# Substitutions in a minibinder against a Campylobacter protein-tyrosine-phosphatase

The target was a protein-tyrosine-phosphatase from an unclassified Campylobacter.

Target sequence, possibly one domain of the protein: MKKICFVCLGNICRSPMAEFVMKNLAQKYGLNDKLSITSAGTAGYHDGEDMDKRTKKKLSEKGINVTHFISKKLTQKLCDESELILVMDKMNYKAVQSNFKGLENKLFYLLDFCENTDKEIPDPYYTNTFEECHELILKACEGLCKHLQQEL

Starting binder sequence: GEEEEADREFERVEPLLLQLKDLGFDPGDPELLELFREHQRRNYRAAKERFGGTPEEIAERLIEHPP

The predicted pose of the binder on its target:
Amino acid sequence: MKKICFVCLGNICRSPMAEFVMKNLAQKYGLNDKLSITSAGTAGYHDGEDMDKRTKKKLSEKGINVTHFISKKLTQKLCDESELILVMDKMNYKAVQSNFKGLENKLFYLLDFCENTDKEIPDPYYTNTFEECHELILKACEGLCKHLQQEL
Amino acid sequence: GEEEEADREFERVEPLLLQLKDLGFDPGDPELLELFREHQRRNYRAAKERFGGTPEEIAERLIEHPP
């Protein structure tokens, strides 16, 4: 079982969206029995909370039903358990590097898994850019699934 | 223009955002601090456009409703 952890700042918009998009795609790619998929935040502002309702609404619009999600802060234990840690932007990347150890060959931008000129997924919280966020996440998670099919 | 005014306003109130309980990084790290400033500058611009208010009211919103 390969463990994948998506990471953003607050674990209420970008990384929960990626978690559930990836869970949905894993089923379609025949990978659901081979992957364990979770998400976390670099900050714990929202620990114990549900994802942002706009995140859930966007997922529902794409036919993805969310069950049993609870926001959490990234820990060293979760880093150790994860084989891939996939961040949304440079601030996430540098914060994870600064706070945690044992990250060799684990830490990547999510957008490393698709062809894109930018490596960042902008935070949609104040800009309200949930459709754009979903488009980037979907593109990258499709590339990730194709990559994993070759490995697994 | 309007973005330049928002940026000048942001520079006055940006220090208040270091009161967030969990920044997710060590504020003594200058690279991470600058990335935080860039992220919060974008949040400030978007919050001002959507909700208006004084610079202090906008900063309070960012503190009370972190991403």

All structures, and all judgments of whether a substitution strengthened, weakened or maintained binding, came from computation rather than measurement.

## R50→M

The predicted effect of R50→M was negative. In the binder's second helix, R50 had hydrogen-bonded to the backbone of target Y126, despite lying near another positive charge, target R54. Methionine removed that repulsion, but its side chain could not donate a hydrogen bond and only grazed Y126. The bond was probably worth more than the repulsion cost, and the starting design remained the current lead.

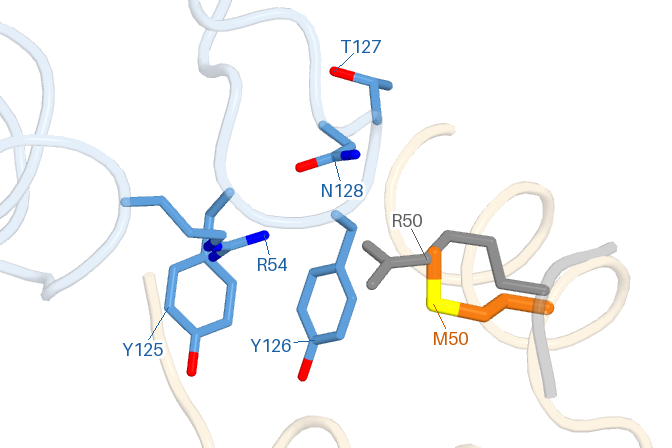
R50→M near target R54 and Y126, with the old side chain gray, the new one orange and target residues blue. Here and below, any dashes link polar atoms that lie close in one sampled model; the discussion ignores those that don't recur across predictions.

## K21→F + E31→I

K21→F + E31→I produced a predicted gain and became the current lead. In helix 1, K21 had made no lasting target contact, and phenylalanine merely brushed target Y45. In helix 2, isoleucine lay against target K94 as glutamate had, a reminder that lysine's hydrocarbon stem can accept a nonpolar partner.

Other contacts shifted too. Binder L20 gained a backbone hydrogen bond to target Y45, and binder F25 settled against target L9 and A95, while binder D22 lost its packing on target A43 and its hydrogen bonds to G44 and Y45. The added nonpolar contact may have helped, but neither substitution could be credited alone.

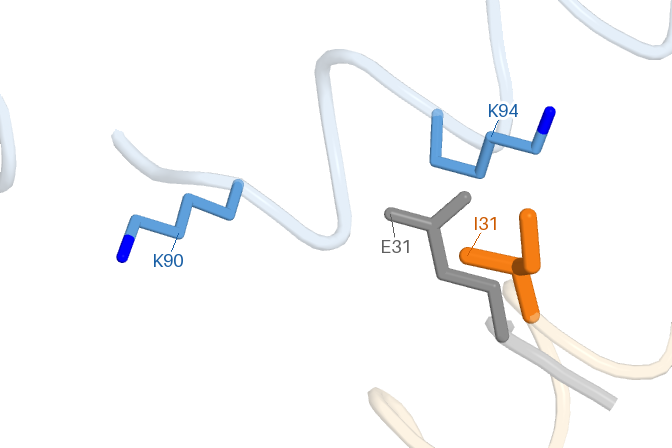
E31→I beside target K90 and K94.

## A46→V + P67→L

Predicted affinity fell sharply with A46→V + P67→L. Valine in helix 2 kept alanine's contacts with target Y126 and T127. At the binder's C-terminus, leucine still met target Y125 and Y126 but gave up proline's packing on L9 and backbone hydrogen bond to H46. Binder A47 and R61 also left target Y126, and binder L20 lost its packing on Y45. Either larger side chain might have disturbed the fit, and the pair was discarded.

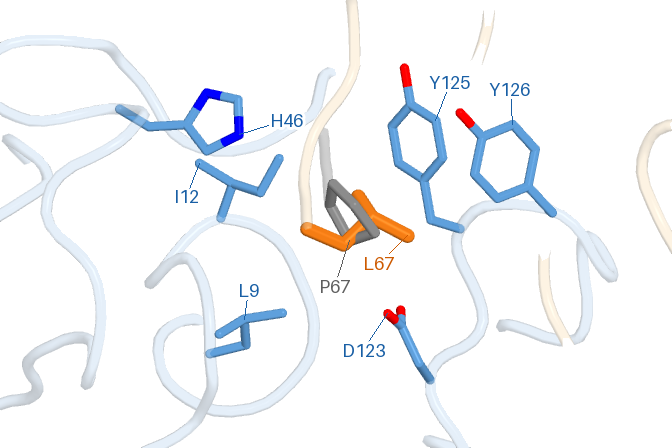
P67→L among target L9, H46, Y125 and Y126.

## I31→L + A46→F

I31→L + A46→F was predicted to bind far more weakly and was not kept. Both helix 2 positions retained their target partners, K94 for position 31 and Y126 and T127 for position 46. Only the packing of binder R61 on target Y126 disappeared, which hardly explained so large a decline. Two mutants that enlarged A46 had now fared badly, suggesting limited room there, although each carried a second substitution.

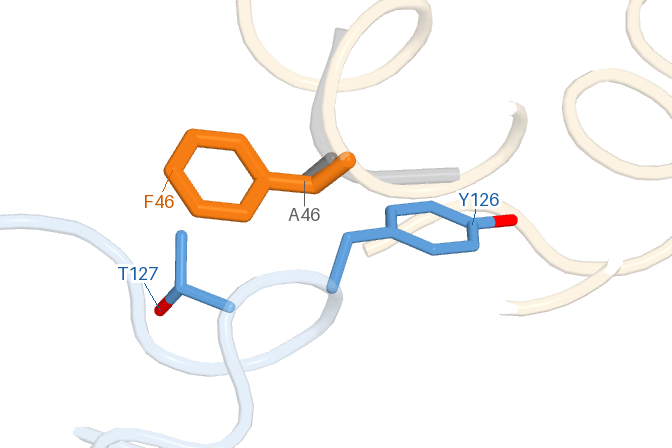
A46→F beside target Y126 and T127.

## L23→F

L23→F left predicted affinity essentially unchanged, so the current lead stood. Leucine in helix 1 had only skimmed target Y45. Phenylalanine reached target L9, T42, A43, M91 and A95, and formed a backbone hydrogen bond with N99. However, binder F25 lost its own contacts with L9 and A95. One aromatic ring seemed to have replaced another on the same patch, with no net benefit.

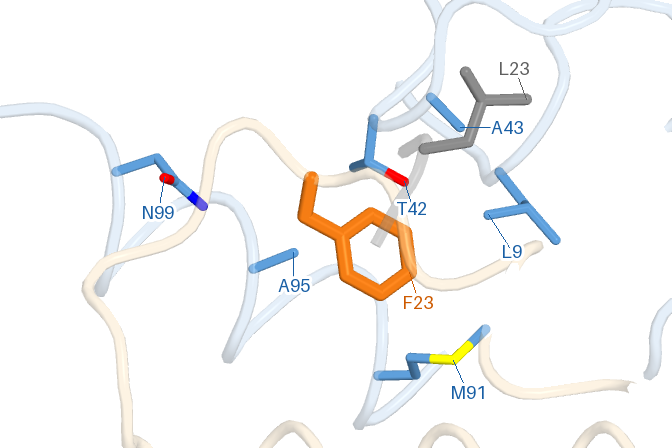
L23→F near target L9, A43, M91 and A95, with the old binder laid onto the new pose.

## N43→R + R50→N

A large predicted loss followed N43→R + R50→N, both in helix 2, and the pair was dropped. R43 kept asparagine's packing on target Y126 and added a hydrogen bond to it. N50 preserved the bond to the Y126 backbone and escaped target R54, but lacked arginine's contact with N128.

Around them, binder R61 lost its backbone hydrogen bond to target Y126, binder A46 left T127, and binder H39 stopped packing on D123. The new bond apparently could not offset a looser fit along this target loop.

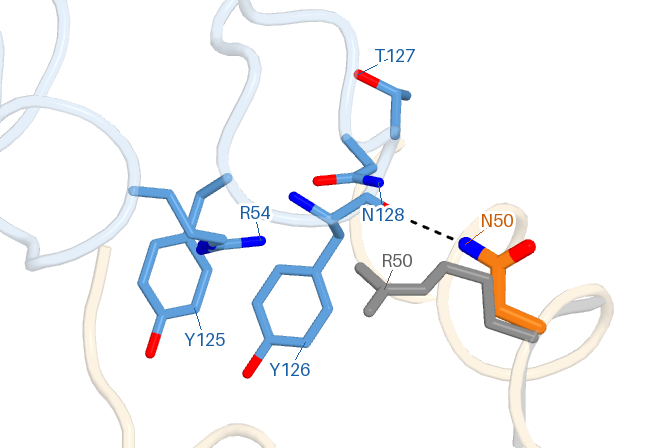
R50→N near target R54, Y126 and N128.

## L32→Y

L32→Y was expected to reduce affinity, and leucine stayed. From helix 2, L32 had rested on K94 and A95 in a helix of the target. Tyrosine kept both and added M91, but binder F25 lost target L9 and binder D29 lost its hydrogen bond to target S98. The bulkier ring may have won its extra contact by displacing its neighbors.

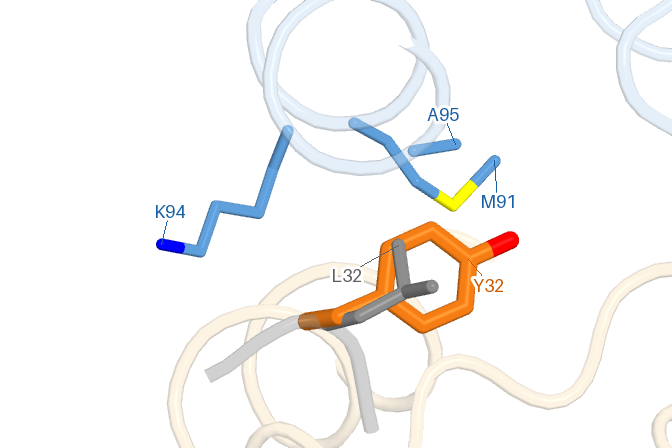
L32→Y beside target M91, K94 and A95.

## L23→I

The predicted effect of L23→I was neutral, and the current lead was retained. Isoleucine packed against target Y45 where leucine had made only glancing contact. As with phenylalanine, more contact from this helix 1 position brought no evident advantage.

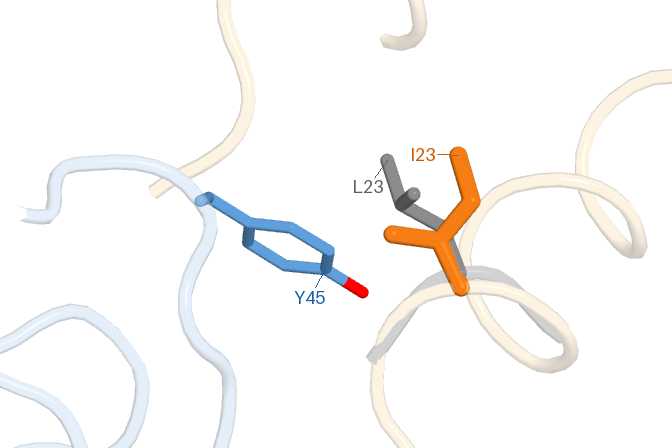
L23→I beside target Y45.

## L32→V + P67→F

Predicted affinity decreased with L32→V + P67→F, which was set aside. The smaller valine still touched target K94 and A95. The terminal phenylalanine kept target L9 and the backbone hydrogen bond to H46, but exchanged Y125 and Y126 for G10, A43, Y45 and H46. Binder P66 lost its own backbone bond to H46, and binder D29 lost a salt bridge with target K94. The redirected tail or the reduced bulk at position 32 could have been responsible.

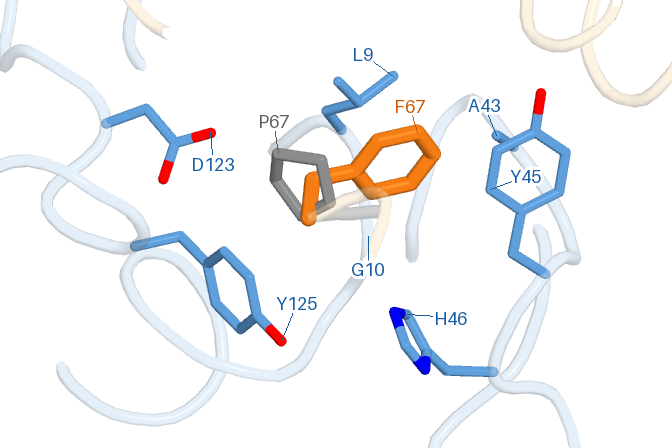
P67→F among target L9, A43, Y45, H46 and Y125.

## L35→W + P66→H

For L35→W + P66→H, the predicted effect was strongly negative. L35 in helix 2 had nestled against target K90, M91 and K94, while P66 in the tail had packed on target Y45 and made a backbone hydrogen bond to H46. The mutant could not be placed reliably on the target, so its contacts were unknown, and it went no further. Tryptophan may have been too large, or the tail may have needed proline's rigidity.

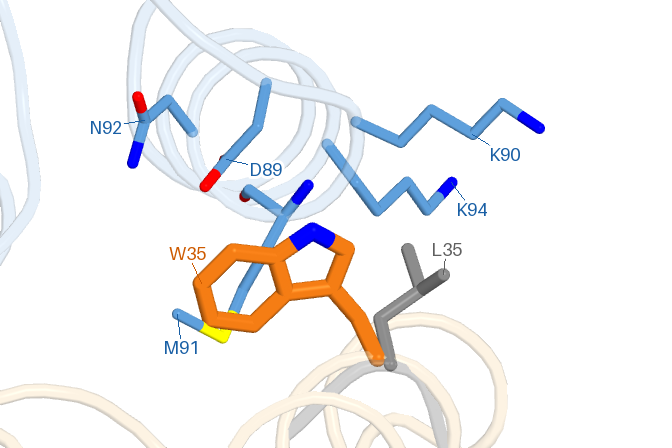
L35→W near target K90, M91 and K94, with the mutant laid onto the earlier design's pose.

## D26→H + F36→L

D26→H + F36→L gave a predicted loss and was not adopted. In the loop after helix 1, aspartate had lightly touched target N99, whereas histidine found no stable partner. In helix 2, leucine kept phenylalanine's contact with target M91. Binder F25 lost target L9, however, and binder H39 no longer packed on target D123. The F36 ring may have supported these neighbors, though its role was not tested separately.

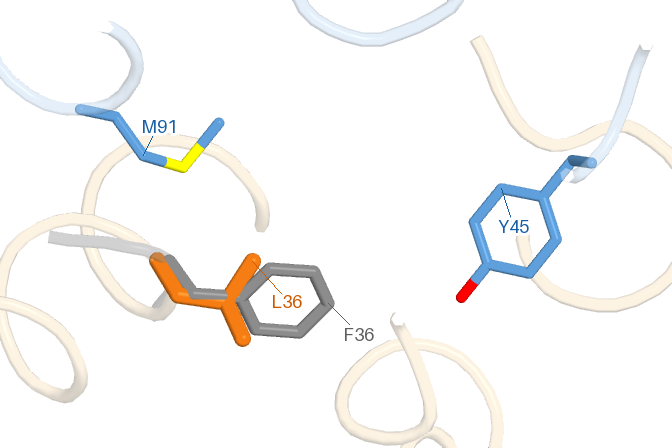
F36→L near target Y45 and M91.

## L32→W

L32→W was predicted to bind more weakly than the current lead, which stayed in place. Tryptophan held target K94 but lost A95. As with tyrosine, binder F25 left target L9 and binder D29 lost its bond to S98, and this time binder L20 also stopped packing on target Y45. Two single substitutions thus suggested that an aromatic ring at position 32 disrupted the surrounding fit.

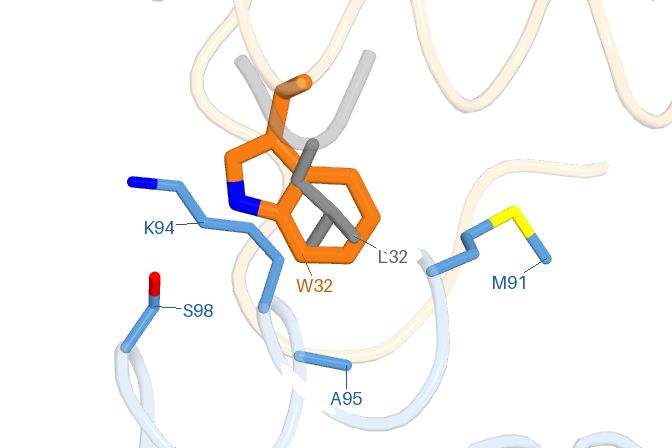
L32→W near target M91, K94, A95 and S98.

## D29→E + R50→M

The pair D29→E + R50→M was expected to lower affinity and was not carried forward. In the loop before helix 2, D29 had formed a salt bridge with target K94 and a hydrogen bond with S98. Glutamate, with the same charge but one more carbon, made neither and simply lay against S98. Binder I31 also left K94. M50 again lacked the bond to the target Y126 backbone. Because R50→M had been unfavorable alone, the cost of D29→E remained uncertain.

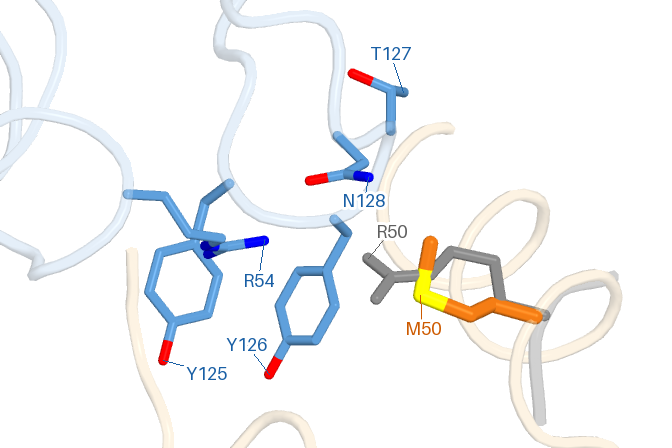
R50→M near target R54, Y126 and N128.

## P30→E + P67→S

Predicted affinity increased with P30→E + P67→S, making this mutant the current lead. At the start of helix 2, neither proline nor glutamate had a persistent target contact. The terminal serine gave up proline's contacts with target L9, H46 and Y126, kept Y125, and formed a hydrogen bond to D123. Binder P66 gained packing on target H46.

A small hydroxyl-bearing side chain plausibly suited the carboxylate of D123 better than proline, leucine or phenylalanine had. Still, P30→E could have contributed through the binder's own structure or charge.

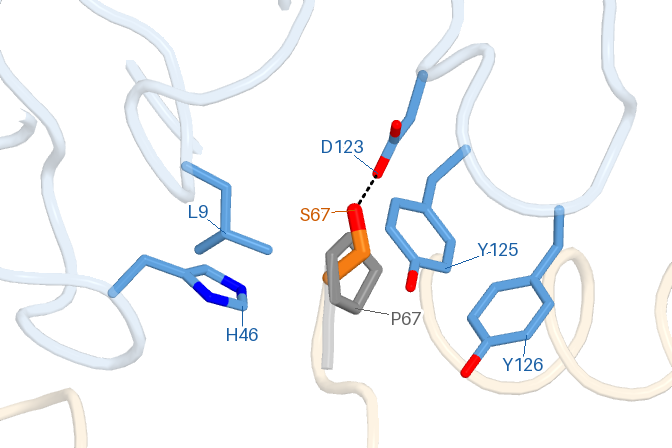
P67→S near target H46, D123 and Y125.

## L23→N

L23→N made no appreciable difference to predicted binding, and leucine was kept. Asparagine lost even the faint contact with target Y45. With aromatic, branched and polar replacements all about equal to leucine, this helix 1 side chain seemed to contribute little.

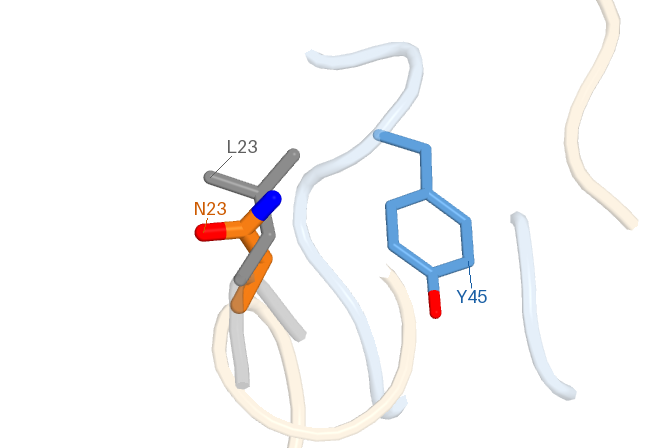
L23→N near target Y45.

## G24→E

G24→E was expected to enhance affinity and became the current lead. Glycine, at the end of helix 1, had only grazed target T42, A43, Y45 and K73. Glutamate packed on A43 and Y45, hydrogen-bonded to the G44 backbone and formed a salt bridge with K73, much as binder D22 had in the starting design. Binder F25 traded target A95 for T42 and A43, and binder L32 gained M91.

The site appeared to reward a side chain with a stem for packing and a carboxylate for both a backbone NH and a lysine. Here the predicted gain belonged to a single substitution.

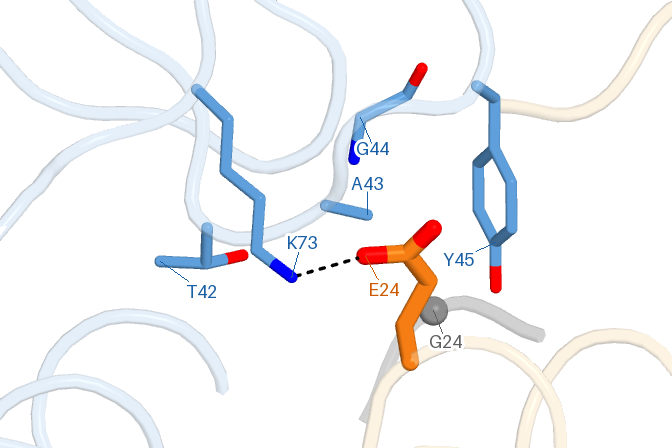
G24→E among target A43, G44, Y45 and K73.

## L62→V

L62→V had a negative predicted effect and was discarded. In helix 3, valine still packed on target Y126 and added a backbone hydrogen bond to it. Binder H65 gained a hydrogen bond to target Y125, and binder S67 reached G10 and I12. In exchange, binder R61 lost its packing on Y126, H65 lost its backbone bond to Y126, and binder P66 stopped packing on H46. The shorter side chain seemed to have shifted the tail into a less favorable arrangement, despite the new bonds.

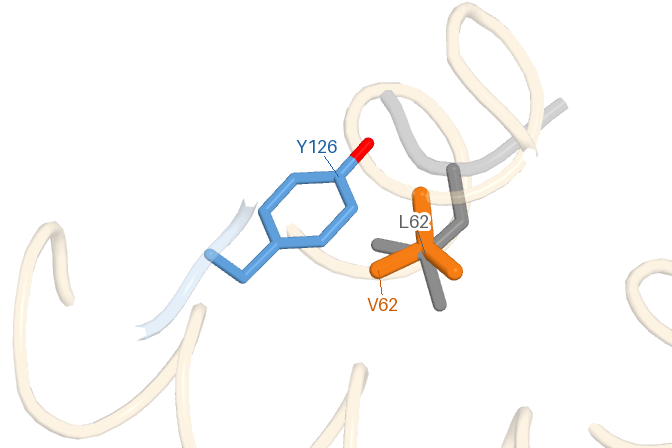
L62→V beside target Y126.

## The final design

The best design carried K21→F + G24→E + P30→E + E31→I + P67→S. It was predicted to bind far more tightly than the starting design, and its interface was modelled with confidence.

Final binder sequence: GEEEEADREFERVEPLLLQLFDLEFDPGDEILLELFREHQRRNYRAAKERFGGTPEEIAERLIEHPS

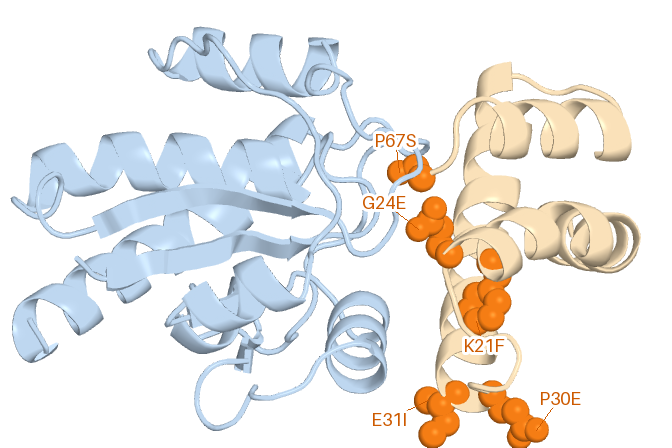
The whole final complex, with the target pale blue, the binder pale orange and the side chains that differ from the start as orange spheres.

## What the predictions favored against this target

Target Y126 was the hub of the modelled interface, surrounded by binder N43, A46, A47, R50, R61, L62 and H65. The predictions favored arginine at 50, despite nearby target R54, and leucine over valine at 62. Paired substitutions also pointed to keeping position 46 small. At target D123 they favored hydrogen-bonding partners, binder H39 and probably S67.

Along the target helix bearing M91, K94 and A95, the favored designs presented nonpolar I31, L32, L35 and F36, with D29 bonding to target S98. Around target Y45, the clearest preference was glutamate at binder position 24, reaching target G44 and K73. Binder L20 and P66 also held Y45, and binder F25 covered target L9, T42 and A43. Binder position 23 tolerated varied chemistry.

The predictions argued against aromatic rings at 32 and methionine at 50 and, less certainly, against added bulk at 35, 46 or 67. New contacts offered no predicted benefit when they came at the expense of the fit around target Y126 or of binder F25 against target L9.